Scientist: The target is an LCCL domain-containing protein from Leotiomycetes: MAAGPEVTLKDLGGDWVMNKTLSDDTDAVLALQGIGWFTRKAISLATVTLHVKQYIDENQIPHIDIDQTATGGLKGTSEYRTLDWVVRTHEDHLFGKLAAQSRFCTLEQVAEIDDDAFLRDGWLEGEEENSGPDGQRHVQNSAVNEEKGWTAHQVWGFAIIDGKRYYTRRVVVKKGSEVLKIRLVYNFQGKK

The starting design is a 94-residue minibinder: GEFLSAEDEAEAEELERQTEEQMKKMEKKFALAEAGEATEETRFHKEDFAELNRIFGRFMEILLAGGQFERARKAFMKMAKRLLKLLAGSAAFQ

Predicted starting complex, target first:
Amino acid sequence: MAAGPEVTLKDLGGDWVMNKTLSDDTDAVLALQGIGWFTRKAISLATVTLHVKQYIDENQIPHIDIDQTATGGLKGTSEYRTLDWVVRTHEDHLFGKLAAQSRFCTLEQVAEIDDDAFLRDGWLEGEEENSGPDGQRHVQNSAVNEEKGWTAHQVWGFAIIDGKRYYTRRVVVKKGSEVLKIRLVYNFQGKK
Amino acid sequence: GEFLSAEDEAEAEELERQTEEQMKKMEKKFALAEAGEATEETRFHKEDFAELNRIFGRFMEILLAGGQFERARKAFMKMAKRLLKLLAGSAAFQ
């Protein structure tokens, strides 16, 4: 389901389901990231629901916490994002050790990190999309897996697709000379 | 053909047993993590998924090469559902 203008990156709280028809296939990206064929095939069968909670902590730092469930209500571990652009490492079940950071950002700030036009293309940029402390309209995330030698850079925002407004993520994954680019599109299911 | 040799059937049966053993090991690690009792030694490592993929991958290769398509389909769906539970929190879904 498309998202009304009242739903912005100011508060993504609620439930979101990946729109598999409008989203690009993730298989090649996962393969580049070192994920085995059986695991990728299993992932392709899943319908993923994001249960998002967004808040500002006692130190005025924004957080976006995402709990995921897969087909059949299966519950997994969660990933909690602190939007202070501080690099933090953790062990992901599937990818192993990742060093990642997130922030509210402008498209100019995105270009300073990765100037691939794919990350800056197709976004709604009106004042109604202002979401960060200084009117930023996007969130960016950068993740590095040093052991496997890949980087993933993604930008979040809202876009018009087939005349409807959707929460989307644009992702660029690089390993050596290989570059893969995918757009992920999410249907809003409701607050809480 | 449509039949496995005795040697292929024995290998397939052993790989199926190893797949079940590996999956149970991983499900136990998941349960410990959910209970807040995981240690560095008992938490998931990327090698757990790699080992599952290696064992189950070989099992599927034997079944498919031997024309065992319905058996392969059933085994795949059973294990895929269990594997998805273990992956639900991974960055792969973000």

Where do they meet?

Colleague: The structures and binding effects here are all inferred by computation, not observed. The binder's second and third helices lie against a largely hydrophobic target helix carrying Trp37, Phe38, Ala42 and Leu45. The binder also meets a target loop containing His93, Leu94 and Phe95, and its tail, from residue 88 onward, reaches the target's Glu79.

Scientist: What about changing the binder's alanine 88 to leucine and alanine 92 to serine?

Colleague: These tail alanines touch the target's Lys75 and Phe95, respectively. Predicted affinity is lower, so the start remains the reference, the design to beat. No reliable pose emerges, leaving the cause unclear.

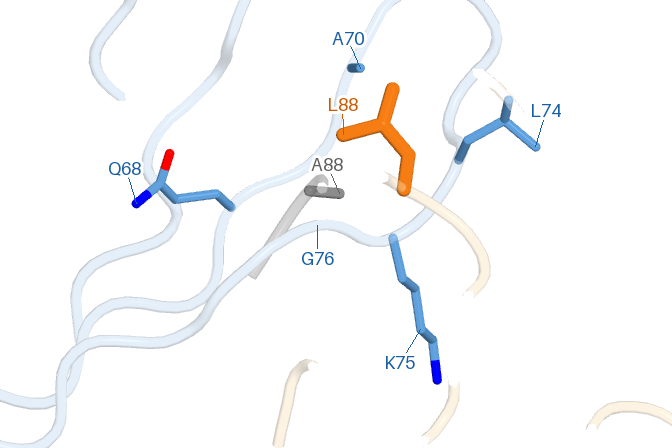
Alanine 88 to leucine, with the old side chain gray, the new one orange and target residues, including Leu74 and Lys75, blue. The close-ups each come from a single predicted structure, whose polar contacts are dashed; some don't hold up in repeat predictions, and the text doesn't count them.

Scientist: And lysine 46 to proline?

Colleague: The lysine, early in the second helix, forms a salt bridge with the target's Glu147 and touches its Lys148. The calculation favors this candidate, which becomes the reference. Proline meets the target's Gly96 instead. It may suit the start of a helix, and it removes a positive charge from beside another.

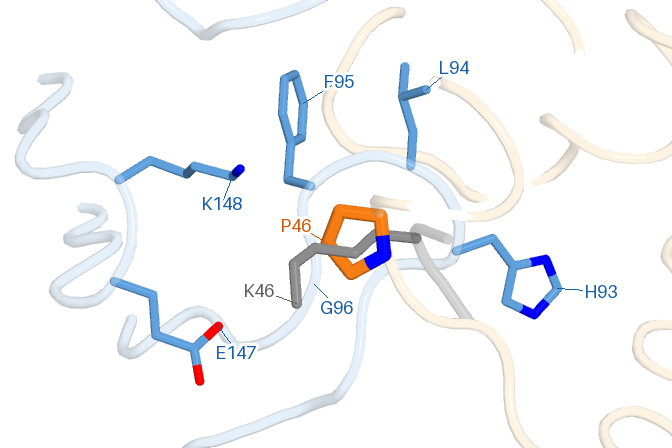
Lysine 46 to proline, near the target's Gly96, Glu147 and Lys148.

Scientist: What does methionine 79 to alanine do?

Colleague: This third-helix methionine rests against the target's Phe38. Predicted affinity is about the same, and the reference stays. Alanine still reaches that ring, suggesting that a long side chain is dispensable.

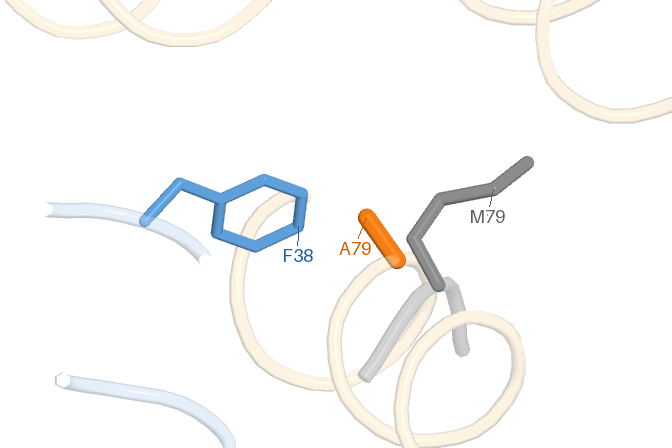
Methionine 79 to alanine, beside the target's Phe38.

Scientist: How about phenylalanine 93 to threonine, in the tail?

Colleague: The ring contacts the target's Ile43 and Val48. The calculation has no clear preference, so phenylalanine stays. Threonine only grazes the target's Gln154, so the ring probably contributes little in this arrangement.

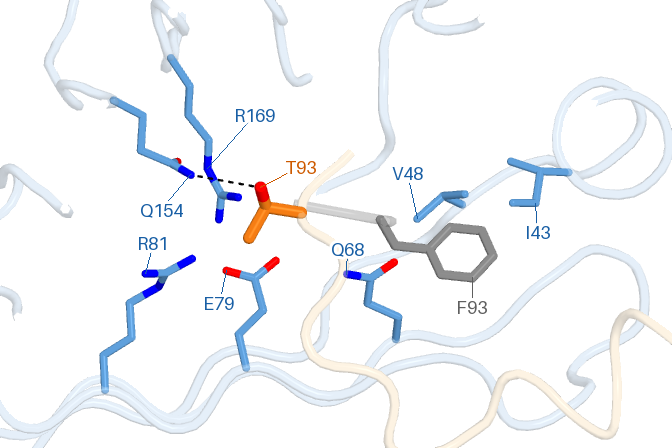
Phenylalanine 93 to threonine, with the target's Ile43, Val48 and Gln154.

Scientist: Suppose we pair methionine 79 to tyrosine with alanine 88 to glutamine?

Colleague: In the reference, those residues touch the target's Phe38 and Gly76, respectively. The pair gives a predicted gain and is carried forward. Tyrosine keeps the Phe38 contact, while glutamine lies against the target's Leu74 and Lys75 and hydrogen-bonds to the latter's backbone. Its own backbone bonds to the target's His93. Aromatic packing, polar anchoring or both could be responsible.

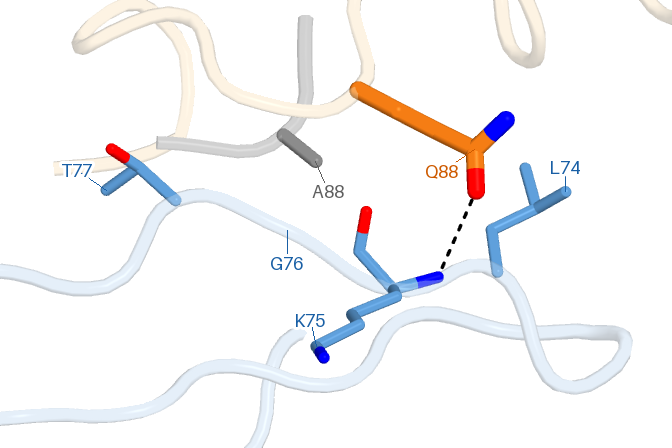
Alanine 88 to glutamine, by the target's Leu74, Lys75 and Gly76.

Scientist: And phenylalanine 44 to leucine with leucine 84 to isoleucine?

Colleague: The binder's Phe44, in a loop, touches the target's His93, and Leu84, in the third helix, touches the target's Ala42. Together the replacements are predicted to strengthen binding, and both are kept. Leu44 retains its partner, while Ile84 spans the target's Ala42, Leu45 and Ala46, although the binder's Gln88 lets go of the target's Lys75. Broader hydrophobic coverage may explain the gain, but neither replacement is tested alone.

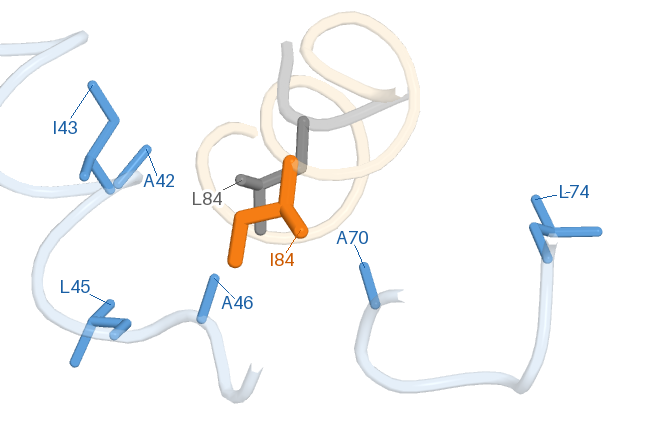
Leucine 84 to isoleucine, with the target's Ala42, Leu45 and Ala46.

Scientist: What happens with glycine 57 to tyrosine?

Colleague: This second-helix glycine scarcely reaches the target's Trp37. Predicted binding is essentially unchanged, so glycine stays. Tyrosine does lie against the tryptophan, but the binder's Gln94 loses its hydrogen bond to the target's Glu79, perhaps offsetting that contact.

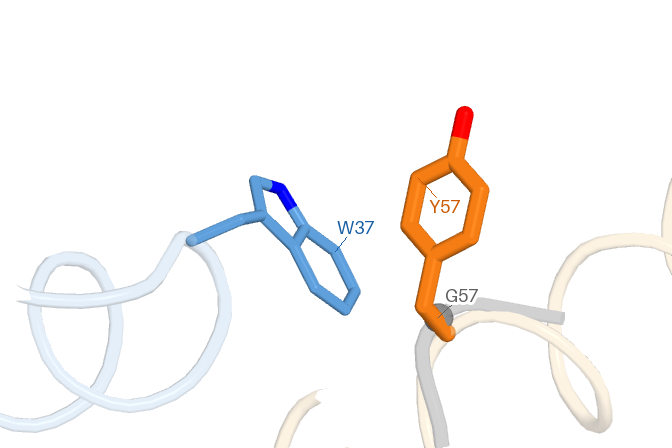
Glycine 57 to tyrosine, beside the target's Trp37.

Scientist: And lysine 85 to tyrosine?

Colleague: From the third helix, the lysine leans on the target's Leu74. The calculation rates the candidate about level, and the reference holds. Tyrosine meets the same leucine, which a ring and lysine's hydrocarbon stem may serve equally well.

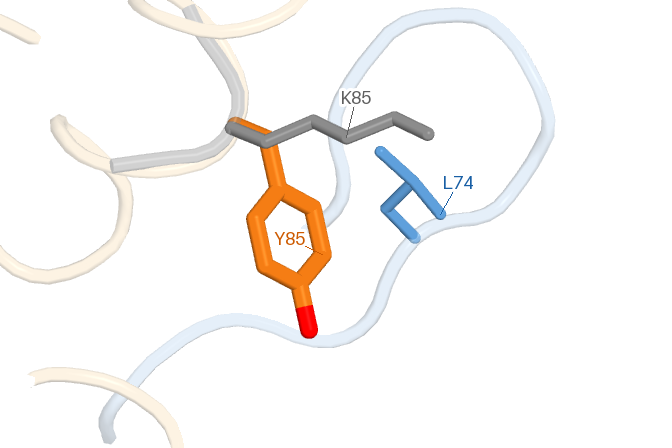
Lysine 85 to tyrosine, next to the target's Leu74.

Scientist: What about leucine 83 to tyrosine with phenylalanine 93 to histidine?

Colleague: The third-helix leucine sits against the target's Phe38, Thr39 and Ala42, and the phenylalanine now touches the target's Ile43, Ala46, Val48 and Gln68. The predicted loss is large, and neither replacement is kept. There is no trustworthy pose to inspect. Tyrosine might crowd the target helix, or histidine might be too polar for its surroundings.

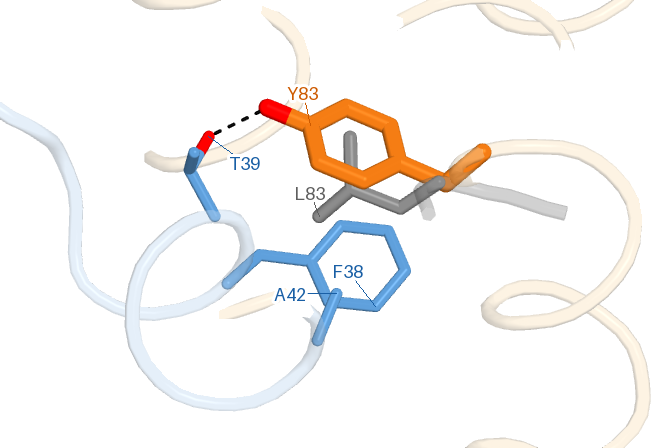
Leucine 83 to tyrosine, with the target's Phe38, Thr39 and Ala42.

Scientist: How does glutamine 94 to asparagine fare?

Colleague: This terminal residue hydrogen-bonds to the target's Glu79 and, through its backbone, to the target's Tyr186. Predicted affinity hardly moves, so the reference stands. The shorter amide still bonds to Glu79, which may be why little changes.

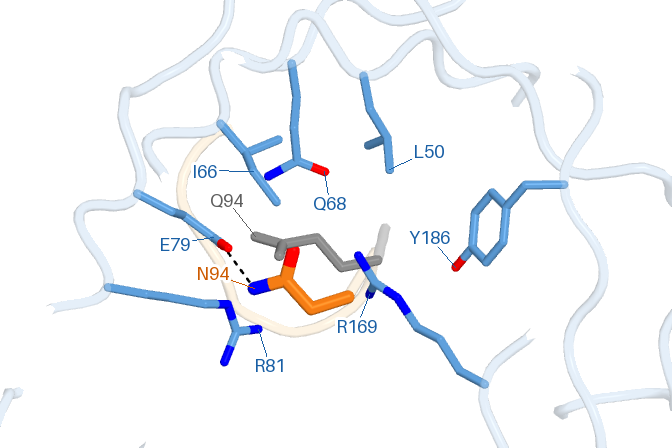
Glutamine 94 to asparagine, near the target's Glu79 and Tyr186.

Scientist: And glutamine 94 to valine?

Colleague: The glutamine starts with those same hydrogen bonds. Predicted affinity is higher, making this the reference. Valine settles among the target's Phe95, Leu98 and Trp150, and the neighboring binder Phe93 now occupies a different hydrophobic patch. The likely benefit is a rearranged tail that buries both side chains.

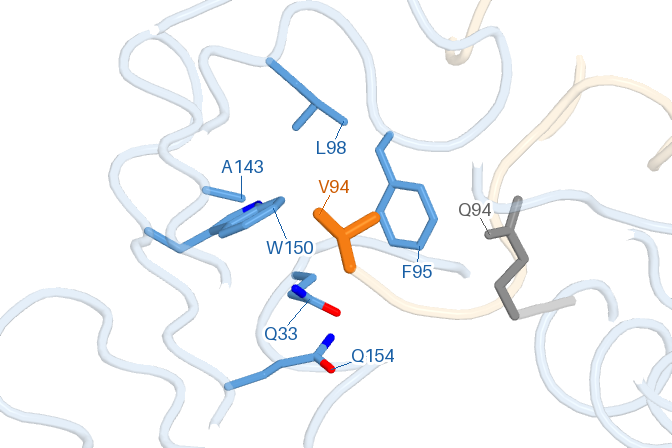
Glutamine 94 to valine, with the old binder laid onto the new pose by the target's Phe95, Leu98 and Trp150.

Scientist: What of arginine 43 to methionine plus tyrosine 79 to isoleucine?

Colleague: The arginine, in a binder loop, forms a salt bridge with the target's Glu91, and the tyrosine contacts the target's Phe38. The pair is strongly disfavored by the calculation and is dropped. Methionine finds no stable partner, while isoleucine still touches Phe38. Losing the salt bridge is a plausible cause, but losing the aromatic ring could matter too.

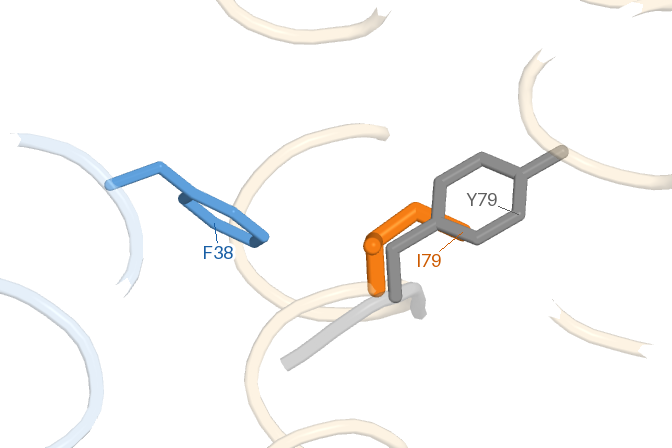
Tyrosine 79 to isoleucine, beside the target's Phe38.

Scientist: And leucine 83 to glutamate?

Colleague: The leucine now rests on the target's Phe38 and Ala42. This replacement is predicted to weaken binding, so leucine stays. Glutamate keeps those neighbors and adds a hydrogen bond to the target's Thr39, which probably cannot repay the cost of placing a charge against a hydrophobic surface.

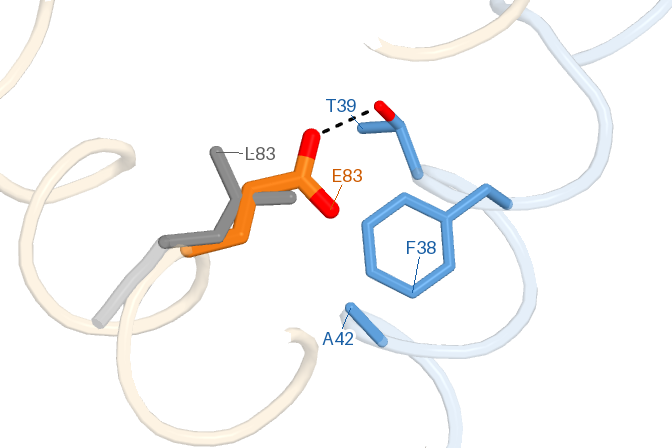
Leucine 83 to glutamate, facing the target's Phe38, Thr39 and Ala42.

Scientist: What does alanine 91 to serine do?

Colleague: This tail alanine touches the target's Phe95, and its backbone hydrogen-bonds to the target's Asp92. The predicted effect is neutral, and alanine remains. Serine makes the same contacts, so its hydroxyl seems to add nothing.

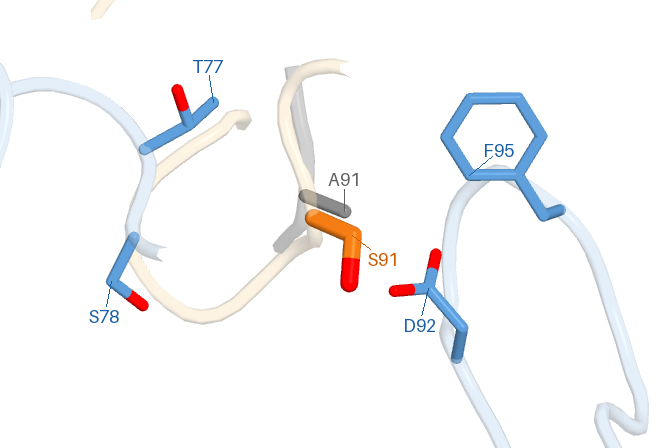
Alanine 91 to serine, near the target's Asp92 and Phe95.

Scientist: How about leucine 83 to methionine?

Colleague: Again, the leucine's partners are the target's Phe38 and Ala42. Computed affinity is similar, leaving the reference in place. Methionine covers both, suggesting that a flexible hydrophobic chain of comparable size can do the same job.

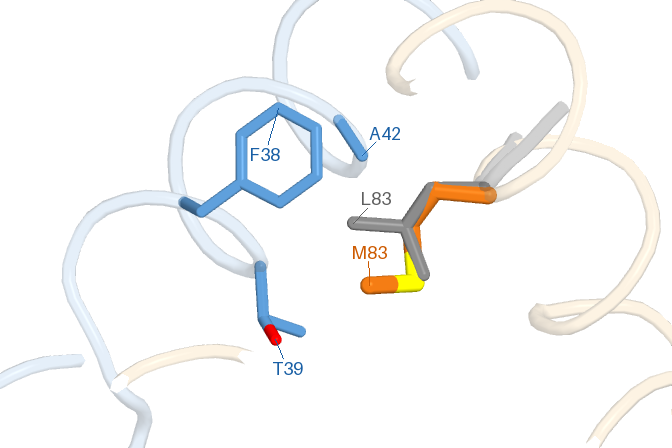
Leucine 83 to methionine, alongside the target's Phe38, Thr39 and Ala42.

Scientist: And glutamine 88 to arginine with phenylalanine 93 to tyrosine?

Colleague: The glutamine touches the target's Lys75 and Gly76, again bonding to the Lys75 backbone. The phenylalanine lies among the target's Thr26, Val29, Leu30, Val171, Ile182 and Leu184. Predicted binding is about even, and neither replacement is adopted. Arginine touches Lys75 without that bond, while tyrosine moves to the target's Phe95, Leu98 and Ala143. The tail gains backbone hydrogen bonds to the target's Gly76 and Ser78, possibly balancing contacts lost by the binder's Val94.

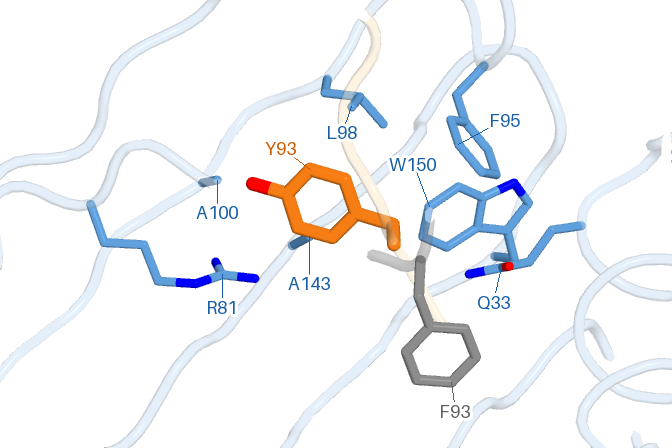
Phenylalanine 93 to tyrosine, with the target's Phe95, Leu98 and Ala143.

Scientist: What happens with leucine 87 to glycine?

Colleague: This leucine ends the third helix, between the target's Ala42, Ile43, Thr77 and Leu94. Predicted affinity is far lower, so leucine is retained. Glycine only brushes Ile43 and Leu94, the pose shifts, and the binder's Gln88 loses hold of the target's Lys75. Removing the side chain probably leaves a cavity and may loosen the helix.

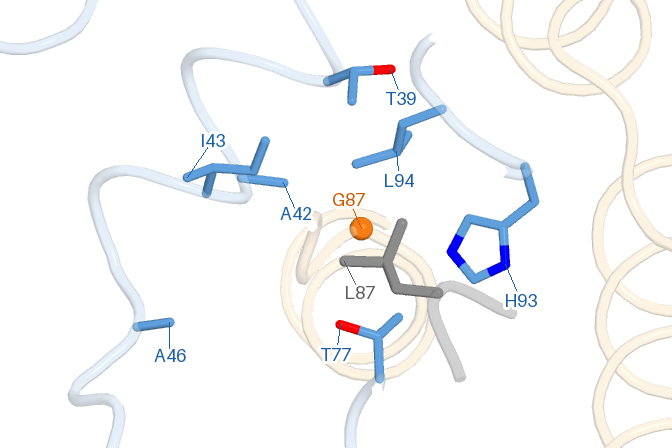
Leucine 87 to glycine, among the target's Ala42, Ile43, Thr77 and Leu94.

Scientist: Which design comes out best overall?

Colleague: The one combining Leu44, Pro46, Tyr79, Ile84, Gln88 and Val94. The calculation strongly favors it over the start, and its modelled interface is confident. Its sequence is: GEFLSAEDEAEAEELERQTEEQMKKMEKKFALAEAGEATEETRLHPEDFAELNRIFGRFMEILLAGGQFERARKAFMKYAKRLIKLLQGSAAFV

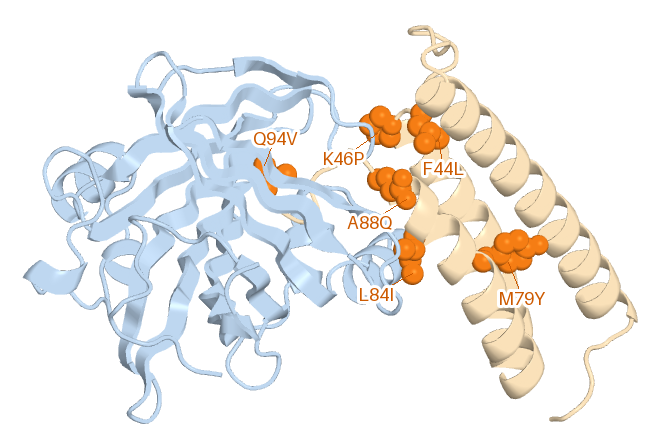
The whole final complex, with the target pale blue, the binder pale orange and side chains that differ from the start as orange spheres.

Scientist: So what does this target want from a binder?

Colleague: The predictions favor hydrophobic coverage of the target helix around Phe38 and Ala42. On the binder, that means leucine or methionine at 83, a branched side chain such as isoleucine at 84, and leucine at 87. Against the target's His93 loop they favor proline at 46, with Leu44 and Phe49 alongside. In the tail, they prefer valine to an amide at 94.

Polar anchors surround this core: the binder's Arg43 pairs with the target's Glu91, while its Asn53 and Gln88 bond to target backbone. Asn53 is never varied, and Gln88 and Tyr79 are favored only as a pair, as are Leu44 and Ile84.

The predictions argue against glutamate at 83, glycine at 87, and the combinations Leu88 with Ser92, Tyr83 with His93, and Met43 with Ile79. Simply adding a tyrosine ring at 57 or 85 brings no predicted gain.